# Editing a minibinder against a Sel1 repeat protein

Target, a Sel1 repeat family protein from Endozoicomonas: MSGWSSDFEKQADSSESGASVLEAGITLLKSPGRSGSAKAASLLQPLADEGNSRAQLWLGRAYRDGLGGMEKDTRKSFQYFQEAGGREGMNPEAQLELGRAYMKGEGTDRNLIAAYMWTALSADKQGSWTSDAIVQRDDLLNRLTPAQREKAGELVEQLRSIYLKQP

Starting minibinder, 80 residues: MEERNEDDRERRDYYRDLFIDFIMMLAEYLQKIEDYLERKREKDDDPDEDELEPILKFFKPFVKRLLYLLKKLRKELLEQ

Co-folded model of the target and the binder:
């Protein structure tokens, strides 16, 4: 009788509330205590699987820092940052986190050139992360010799051609 | 129509990721050179051509291949 209509309404409600699901999952990750981690993962994982770069970013943070009581896993953390900022997502906030992972060798081998490249790309965009990205970029520049800055700059320009169609 | 657009997007994503991987390989190369030079500076020693050559030899063919692929990729993606 109303089984078909009820199913369509549930599907429509789920689709339209995807942004609400994202924010609920993030809120659970930020909550103190350990009881939220399984619920947060169940909310965020489907969104991340669909390519939602904010869900990927927050799962990356969750695995890095043990948010919501999740067990830390720096390798999973790096993979989520890479998907969010270094692959399909192009998320500038995730690019900052990807740069930080390379700078510290968390979930990947330490590579200051790679750290600079992703951090510089993050700093190209305006947002809540931009001030932090500029600070991290300037610190990384001070760690590189002038010759290395030049070569790293050339590689950054190649990444920019992919992620920034317009300067 | 939609199927064709999704195939084009998937091809573009694949080449984008391949291009990024080659760029990151170059970043690894530069980091290895930096690590070597830092070790020589710590010992107040000059770079030794025999020690540097294996790093250069390993990466030189990849650099040449990368330049070729970058030209080809840019031509395929930008000229449509």
């Amino acid at each position: 009788m109303s089984g078909w209509s009820s199913d369509f309404e549930k599907q429509a409600d789920s689709s339209e509330s995807g942004a609400s699901v994202l924010e609920a999952g993030i809120t659970l990750l930020k909550s103190p205590g350990r009881s939220g981690s399984a619920k947060a993962a169940s909310l965020l994982q489907p969104l991340a699987d669909e390519g939602n770069s904010r869900a990927q970013l927050w799962l990356g943070r969750a695995y890095r820092d043990g948010l919501g009581g999740m067990e830390k896993d720096t390798r999973k953390s790096f993979q989520y940052f890479q998907e969010a900022g270094g692959r399909e997502g192009m998320n500038p906030e995730a690019q900052l986190e990807l740069g930080r992972a390379y700078m510290k060798g968390e979930g990947t081998d330490r590579n200051l050139i790679a750290a600079y490249m992703w951090t510089a790309l993050s700093a190209d965009k305006q947002g809540s992360w931009t001030s932090d990205a500029i600070v991290q970029r300037d610190d990384l520049l001070n760690r590189l010799t002038p010759a290395q800055r030049e070569k790293a700059g050339e590689l950054v320009e190649q990444l920019r051609s992919i992620y920034l169609k317009q300067p | 129509m939609e199927e064709r657009n999704e195939d084009d997007r998937e091809r573009r994503d694949y080449y984008r990721d391949l291009f990024i991987d080659f760029i990151m390989m170059l970043a690894e190369y530069l980091q290895k050179i930096e690590d070597y030079l830092e070790r020589k500076r710590e010992k107040d020693d000059d770079p030794d051509e025999d020690e540097l050559e294996p790093i250069l030899k390993f990466f030189k063919p990849f650099v040449k291949r990368l330049l070729y692929l970058l030209k080809k990729l840019r031509k395929e993606l930008l000229e449509q």

The binder's first helix lies across a mostly helical site. Its hydrophobic middle includes target Tyr102, Ala114, Met117, Trp118, Leu155, Leu159, Ile162 and Tyr163. Target Arg87 and Glu88 form a charged loop at one end, with polar Asn111 and Gln148 at the other.

All structures and binding effects here are predictions, and none has been measured. Each candidate is built on and compared with the template, the best design so far. Edits are always to the binder, in its first helix unless noted.

## 1. Ile20Val

Ile20 rests against target Trp118 and Tyr163. The edit makes no real difference to predicted binding, so the template stays. Valine keeps both partners and adds target Leu159, while binder Phe19 loses target Gln158. The smaller hydrophobic side chain appears sufficient here.

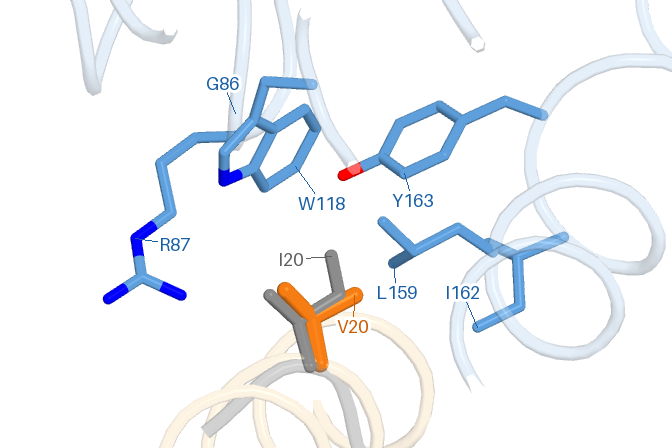
Ile20Val, with the old side chain gray, the new one orange, and target residues including Trp118, Leu159 and Tyr163 blue. Dashes in these pictures mark polar contacts in a single prediction; only those that persist from model to model count as bonds in the text.

## 2. Ile23Val

Ile23 contacts target Leu155, Gln158 and Leu159. The predicted outcome is a loss of binding, and the edit is dropped. No reliable pose emerges. Removing a methyl group may loosen the fit in this particular template.

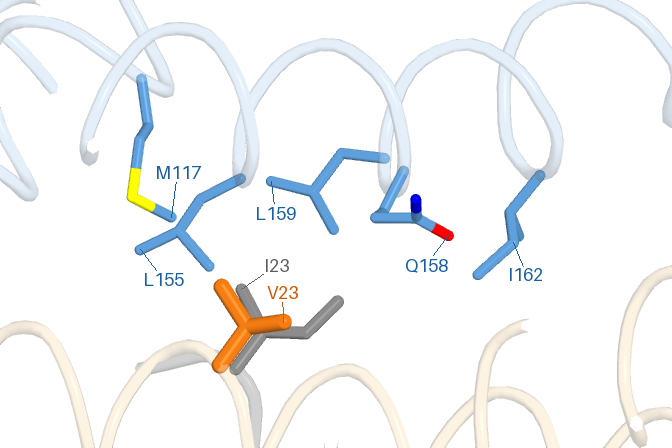
Ile23Val among target Met117, Leu155, Gln158 and Leu159.

## 3. Glu34Val

Glu34 lies against target Gln148. Swap in valine and the modelled binder ends up weaker, so glutamate stays. The binding geometry is uncertain, but valine plausibly suits this polar neighbour less well and is also a poorer helix former.

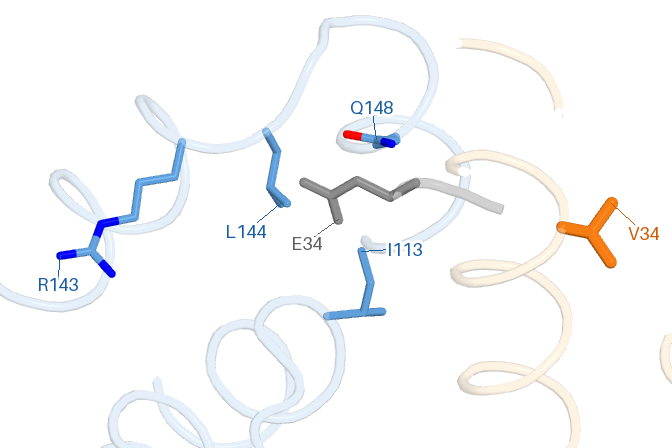
Glu34Val laid onto the template's pose, near target Ile113 and Gln148.

## 4. Asp13Arg

Asp13 sits close to target Glu88, which is also negatively charged. The variant is expected to bind better and becomes the template. Arg13 packs against Glu88 and forms a salt bridge with it, and binder Arg16 gains a bridge there too, although Phe19 loses target Gln158. Replacing repulsion with attraction is the likely benefit.

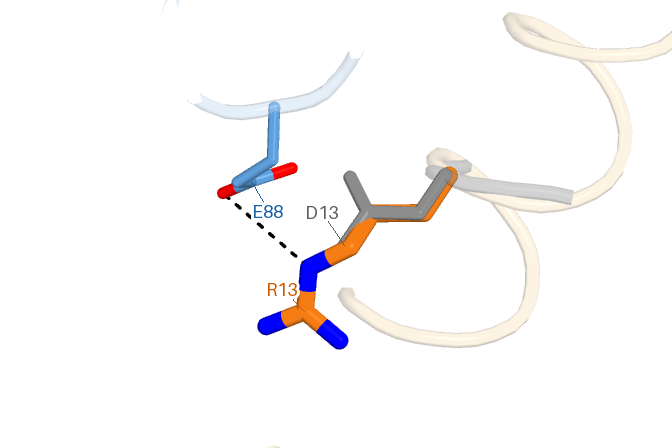
Asp13Arg beside target Glu88.

## 5. Met24Asn

Met24 nestles among target Tyr102, Ala114 and Trp118. The variant shows greatly reduced predicted binding and is discarded. It cannot be placed on the target with confidence. Short, polar asparagine probably cannot fill this hydrophobic pocket as methionine does.

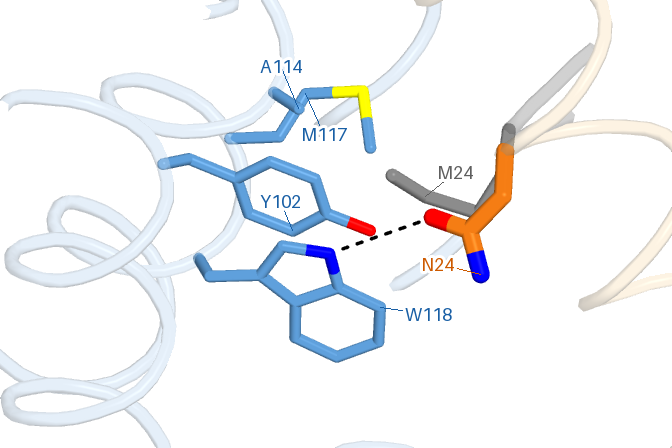
Met24Asn with target Tyr102, Ala114, Met117 and Trp118.

## 6. Leu26Lys

Leu26 touches target Leu155. The edit improves computed binding and is carried forward. Lysine keeps that contact and hydrogen-bonds to target Gln158, while binder Ile20 gains target Leu159. A hydrocarbon stem with a polar tip seems well matched to this edge of the hydrophobic patch.

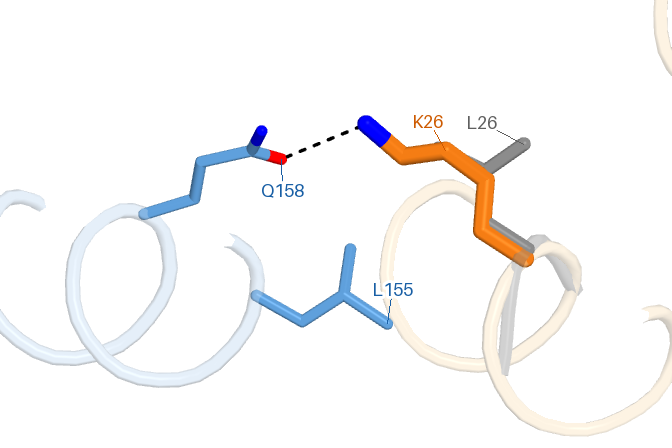
Leu26Lys beside target Leu155 and Gln158.

## 7. Lys26Ser

Lys26 engages target Leu155 and Gln158. The outcome is a predicted loss of binding, so lysine stays. Serine still touches Leu155 but lacks the hydrogen bond, probably because it is too short. Binder Asp17 and Ile20 also lose their packing against target Arg87 and Leu159, respectively.

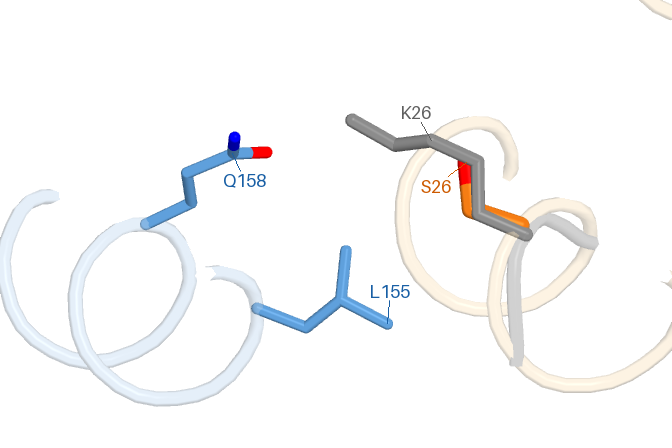
Lys26Ser beside target Leu155 and Gln158.

## 8. Ile23Val + Leu30Tyr

Ile23 meets target Leu155, Gln158 and Leu159, and Leu30 meets target Ile113 and Lys151. Swap in both edits and the binder is predicted to be stronger, making it the template.

Val23 keeps its partners, and Tyr30 trades Ile113 for Leu155. Binder Phe19 gains packing against target Gln158 and Ile162, and Gln31 gains a hydrogen bond to target Gln148. Since Ile23Val alone fares worse on an earlier template, the larger ring may compensate for it, but tyrosine is never tested separately.

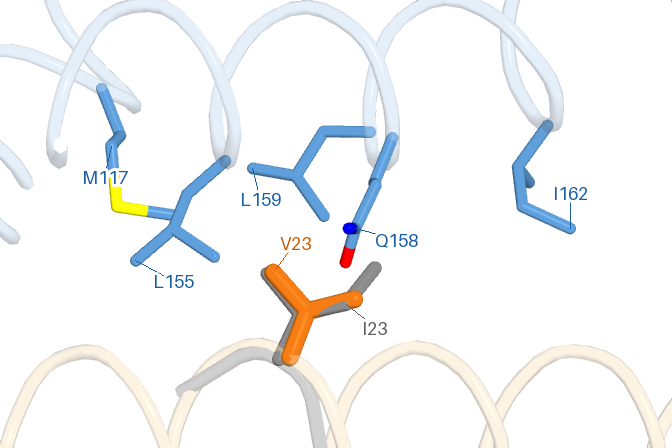
Ile23Val with target Leu155, Gln158, Leu159 and Ile162.

## 9. Lys43Arg

Lys43 has no persistent target contact. The variant is expected to be less able to bind and is set aside. Arginine finds no steady partner either, and binder Met24 gains target Met117. These contacts do not explain the decline.

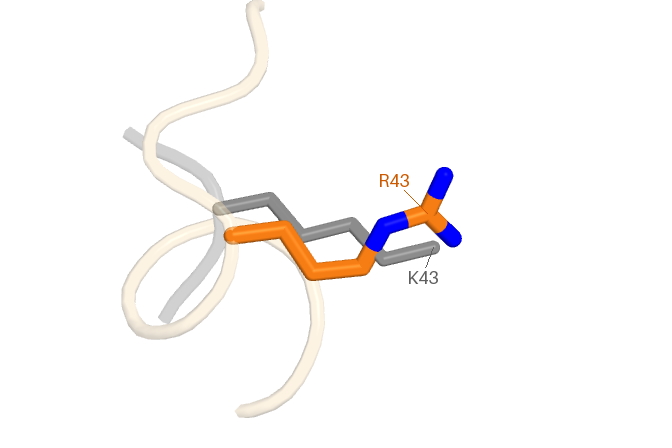
Lys43Arg, with no target residue near enough to draw.

## 10. Arg12Tyr + Ala27Pro + Gln31Tyr

Arg12 has no lasting target partner. Ala27 touches target Met117 and makes a backbone hydrogen bond to target Asn111. Gln31 lies against Asn111 and hydrogen-bonds to target Gln148 and the backbone of Leu112 and Ile113.

The variant shows sharply reduced computed binding, and the template stays. No dependable pose results. Proline likely distorts the helix, and tyrosine may disrupt glutamine's hydrogen bonds, but the edits' effects cannot be separated.

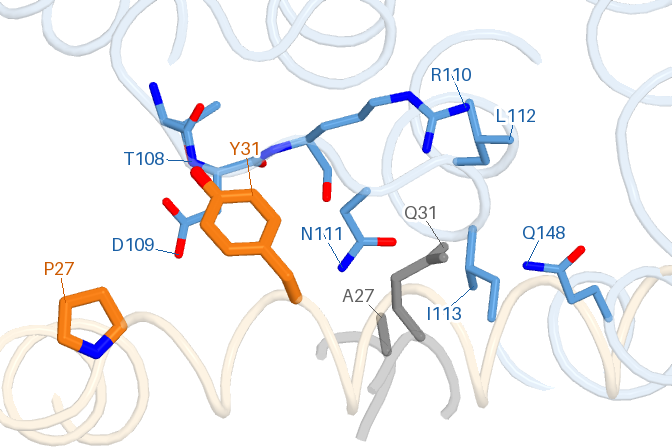
Gln31Tyr and Ala27Pro laid onto the template's pose, near target Asn111, Leu112, Ile113 and Gln148.

## 11. Leu37Glu

Leu37 makes no consistent target contact. The edit worsens predicted binding and is not kept. Glutamate also stays off the target, while binder Asp17 loses its packing against target Arg87 and Gln31 loses its bond to target Gln148. An indirect effect through the binder's fold is possible.

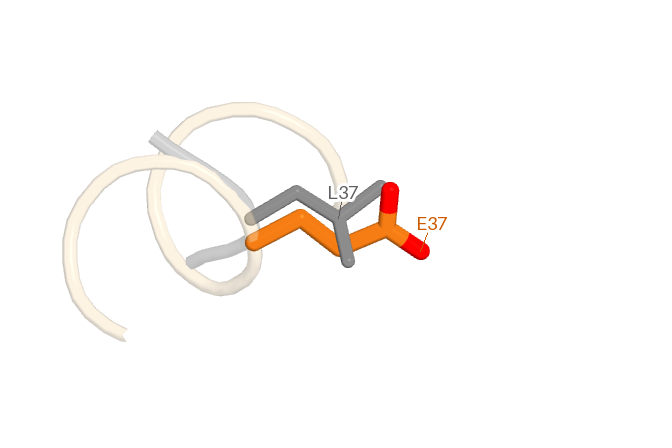
Leu37Glu, with no target residue within drawing range.

## 12. Lys26Leu + Arg41Tyr

Lys26 contacts target Leu155 and Gln158, while Arg41 grazes target Thr145. The modelled outcome is a loss of binding, so neither edit is kept.

Leu26 retains only Leu155, and Tyr41 has no steady partner. Binder Gln31 loses its bonds to target Ile113 and Gln148, and Glu34 loses Thr145. The missing Gln158 hydrogen bond probably matters, as in candidate 7, though Arg41Tyr may contribute.

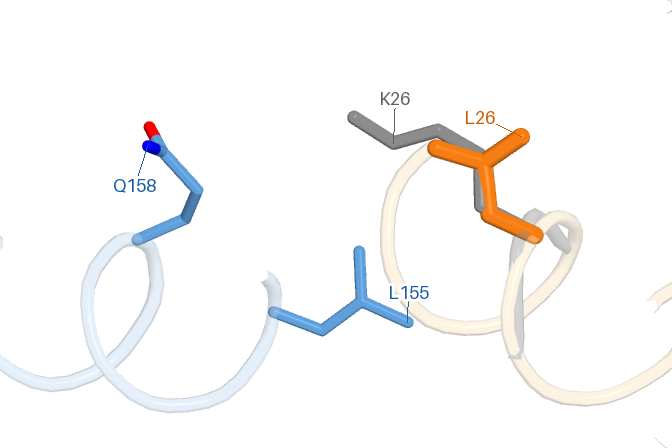
Lys26Leu beside target Leu155 and Gln158.

## 13. Ile20Val + Glu28Ser + Val63Ala

Ile20 rests on target Trp118 and Leu159, Glu28 brushes target Asn111, and Val63, in the second helix, has no regular target contact. Swap in all three and predicted binding ends up stronger, giving a new template.

The edited positions keep the same contacts, but binder Tyr15 gains target Ile162 and Arg16 gains target Tyr163. The helix may settle differently. No single edit can be credited, and Ile20Val alone is neutral in candidate 1.

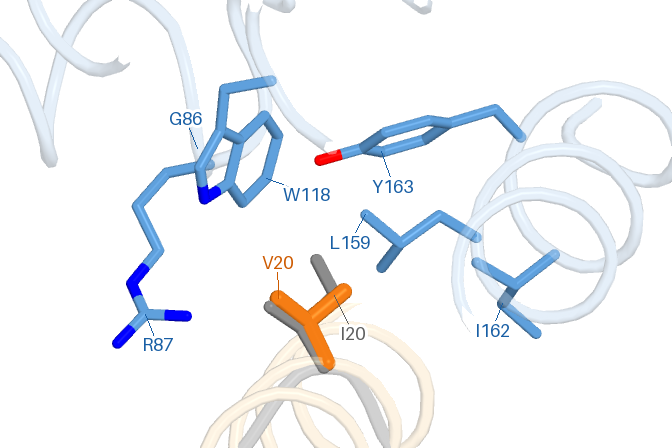
Ile20Val with target Trp118, Leu159, Ile162 and Tyr163.

## 14. Phe19Leu

Phe19 covers target Gln158 and Ile162. The variant is expected to bind about as well, and the template stays. Leucine keeps only Ile162, which binder Val20 gains and Tyr15 loses. These packing changes may roughly cancel.

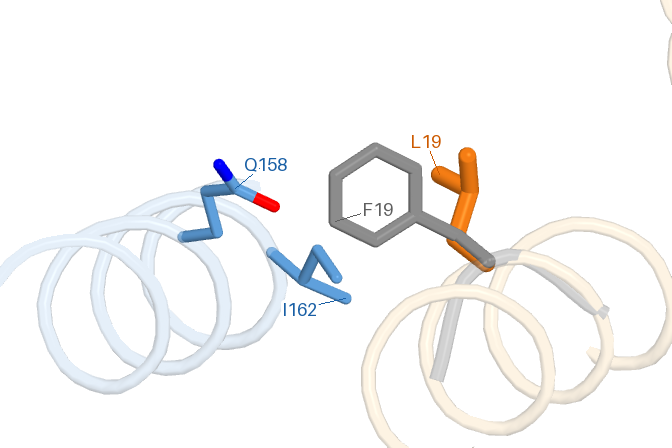
Phe19Leu beside target Gln158 and Ile162.

## 15. Phe19Leu + Met24Val + Tyr36Leu

Phe19 touches target Gln158 and Ile162, Met24 reaches target Tyr102, Ala114 and Trp118, and Tyr36 has no stable target contact. The variant shows reduced predicted binding and is dropped.

Leu19 keeps only Ile162, Val24 keeps only Trp118, and Leu36 remains unengaged. Binder Val20, Val23 and Ala27 gain packing, but Tyr15 loses target Ile162 and Ala27 loses its bond to target Asn111. With Phe19Leu neutral alone, an underfilled pocket around Val24 is a plausible cause, though Tyr36Leu cannot be excluded.

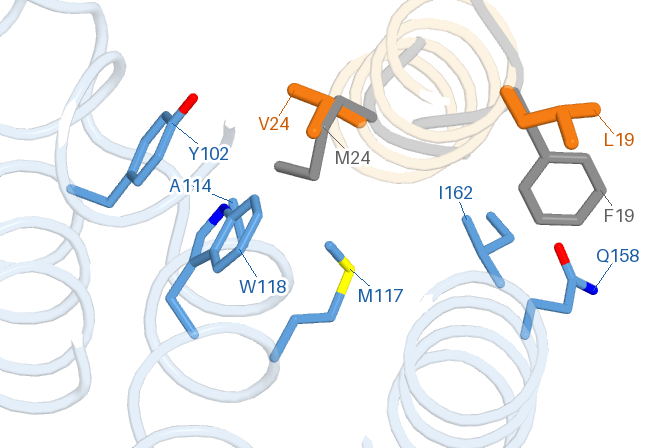
Met24Val and Phe19Leu with target Tyr102, Ala114, Trp118, Gln158 and Ile162.

## 16. Asp45Gly

Asp45 sits in a binder loop without a steady target partner. The edit makes computed binding far worse and is rejected. Glycine has no partner either, while binder Tyr15 and Arg16 lose target Ile162 and Tyr163, respectively. Added loop flexibility might unsettle the fold, but the contacts do not explain so large a drop.

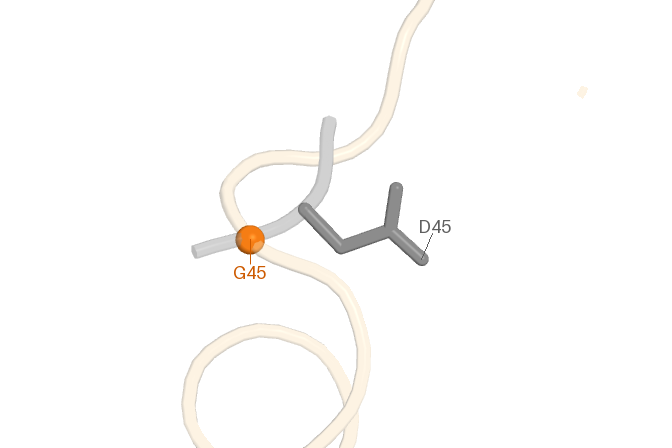
Asp45Gly, with no target residue close enough to show.

## What this target wants

Candidate 13 is the overall best, with far better predicted binding than the start and a confidently modelled interface. It carries Asp13Arg + Ile20Val + Ile23Val + Leu26Lys + Glu28Ser + Leu30Tyr + Val63Ala.

Final sequence: MEERNEDDRERRRYYRDLFVDFVMMKASYYQKIEDYLERKREKDDDPDEDELEPILKFFKPFAKRLLYLLKKLRKELLEQ

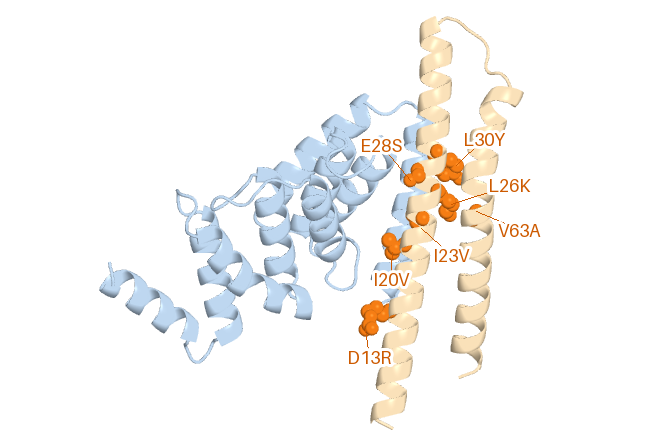
The final complex, with the target pale blue, the binder pale orange and side chains that differ from the start as orange spheres.

The predictions favor a helix with a hydrophobic centre and polar flanks. Centrally, they prefer long, nonpolar Met24 against target Tyr102, Ala114 and Trp118. Binder position 20 accepts isoleucine or valine, and position 19 phenylalanine or leucine. Val23 is supported only alongside Tyr30, both touching target Leu155.

On the flanks, they favor positive Arg13 and Arg16 near target Glu88, and Lys26, long enough to lie across target Leu155 and hydrogen-bond to Gln158. The best model also retains acidic Asp21 paired with target Arg87, small Ala27 against target Met117, Gln31 bonded to the target backbone, and Glu34 beside target Gln148.

The predictions disfavor a negative charge at binder position 13, short side chains at 24 or 26, valine at 34, and probably proline within the interface helix. Positions away from the target also deserve care, since the edits at Leu37, Lys43 and especially Asp45 all weaken predicted binding.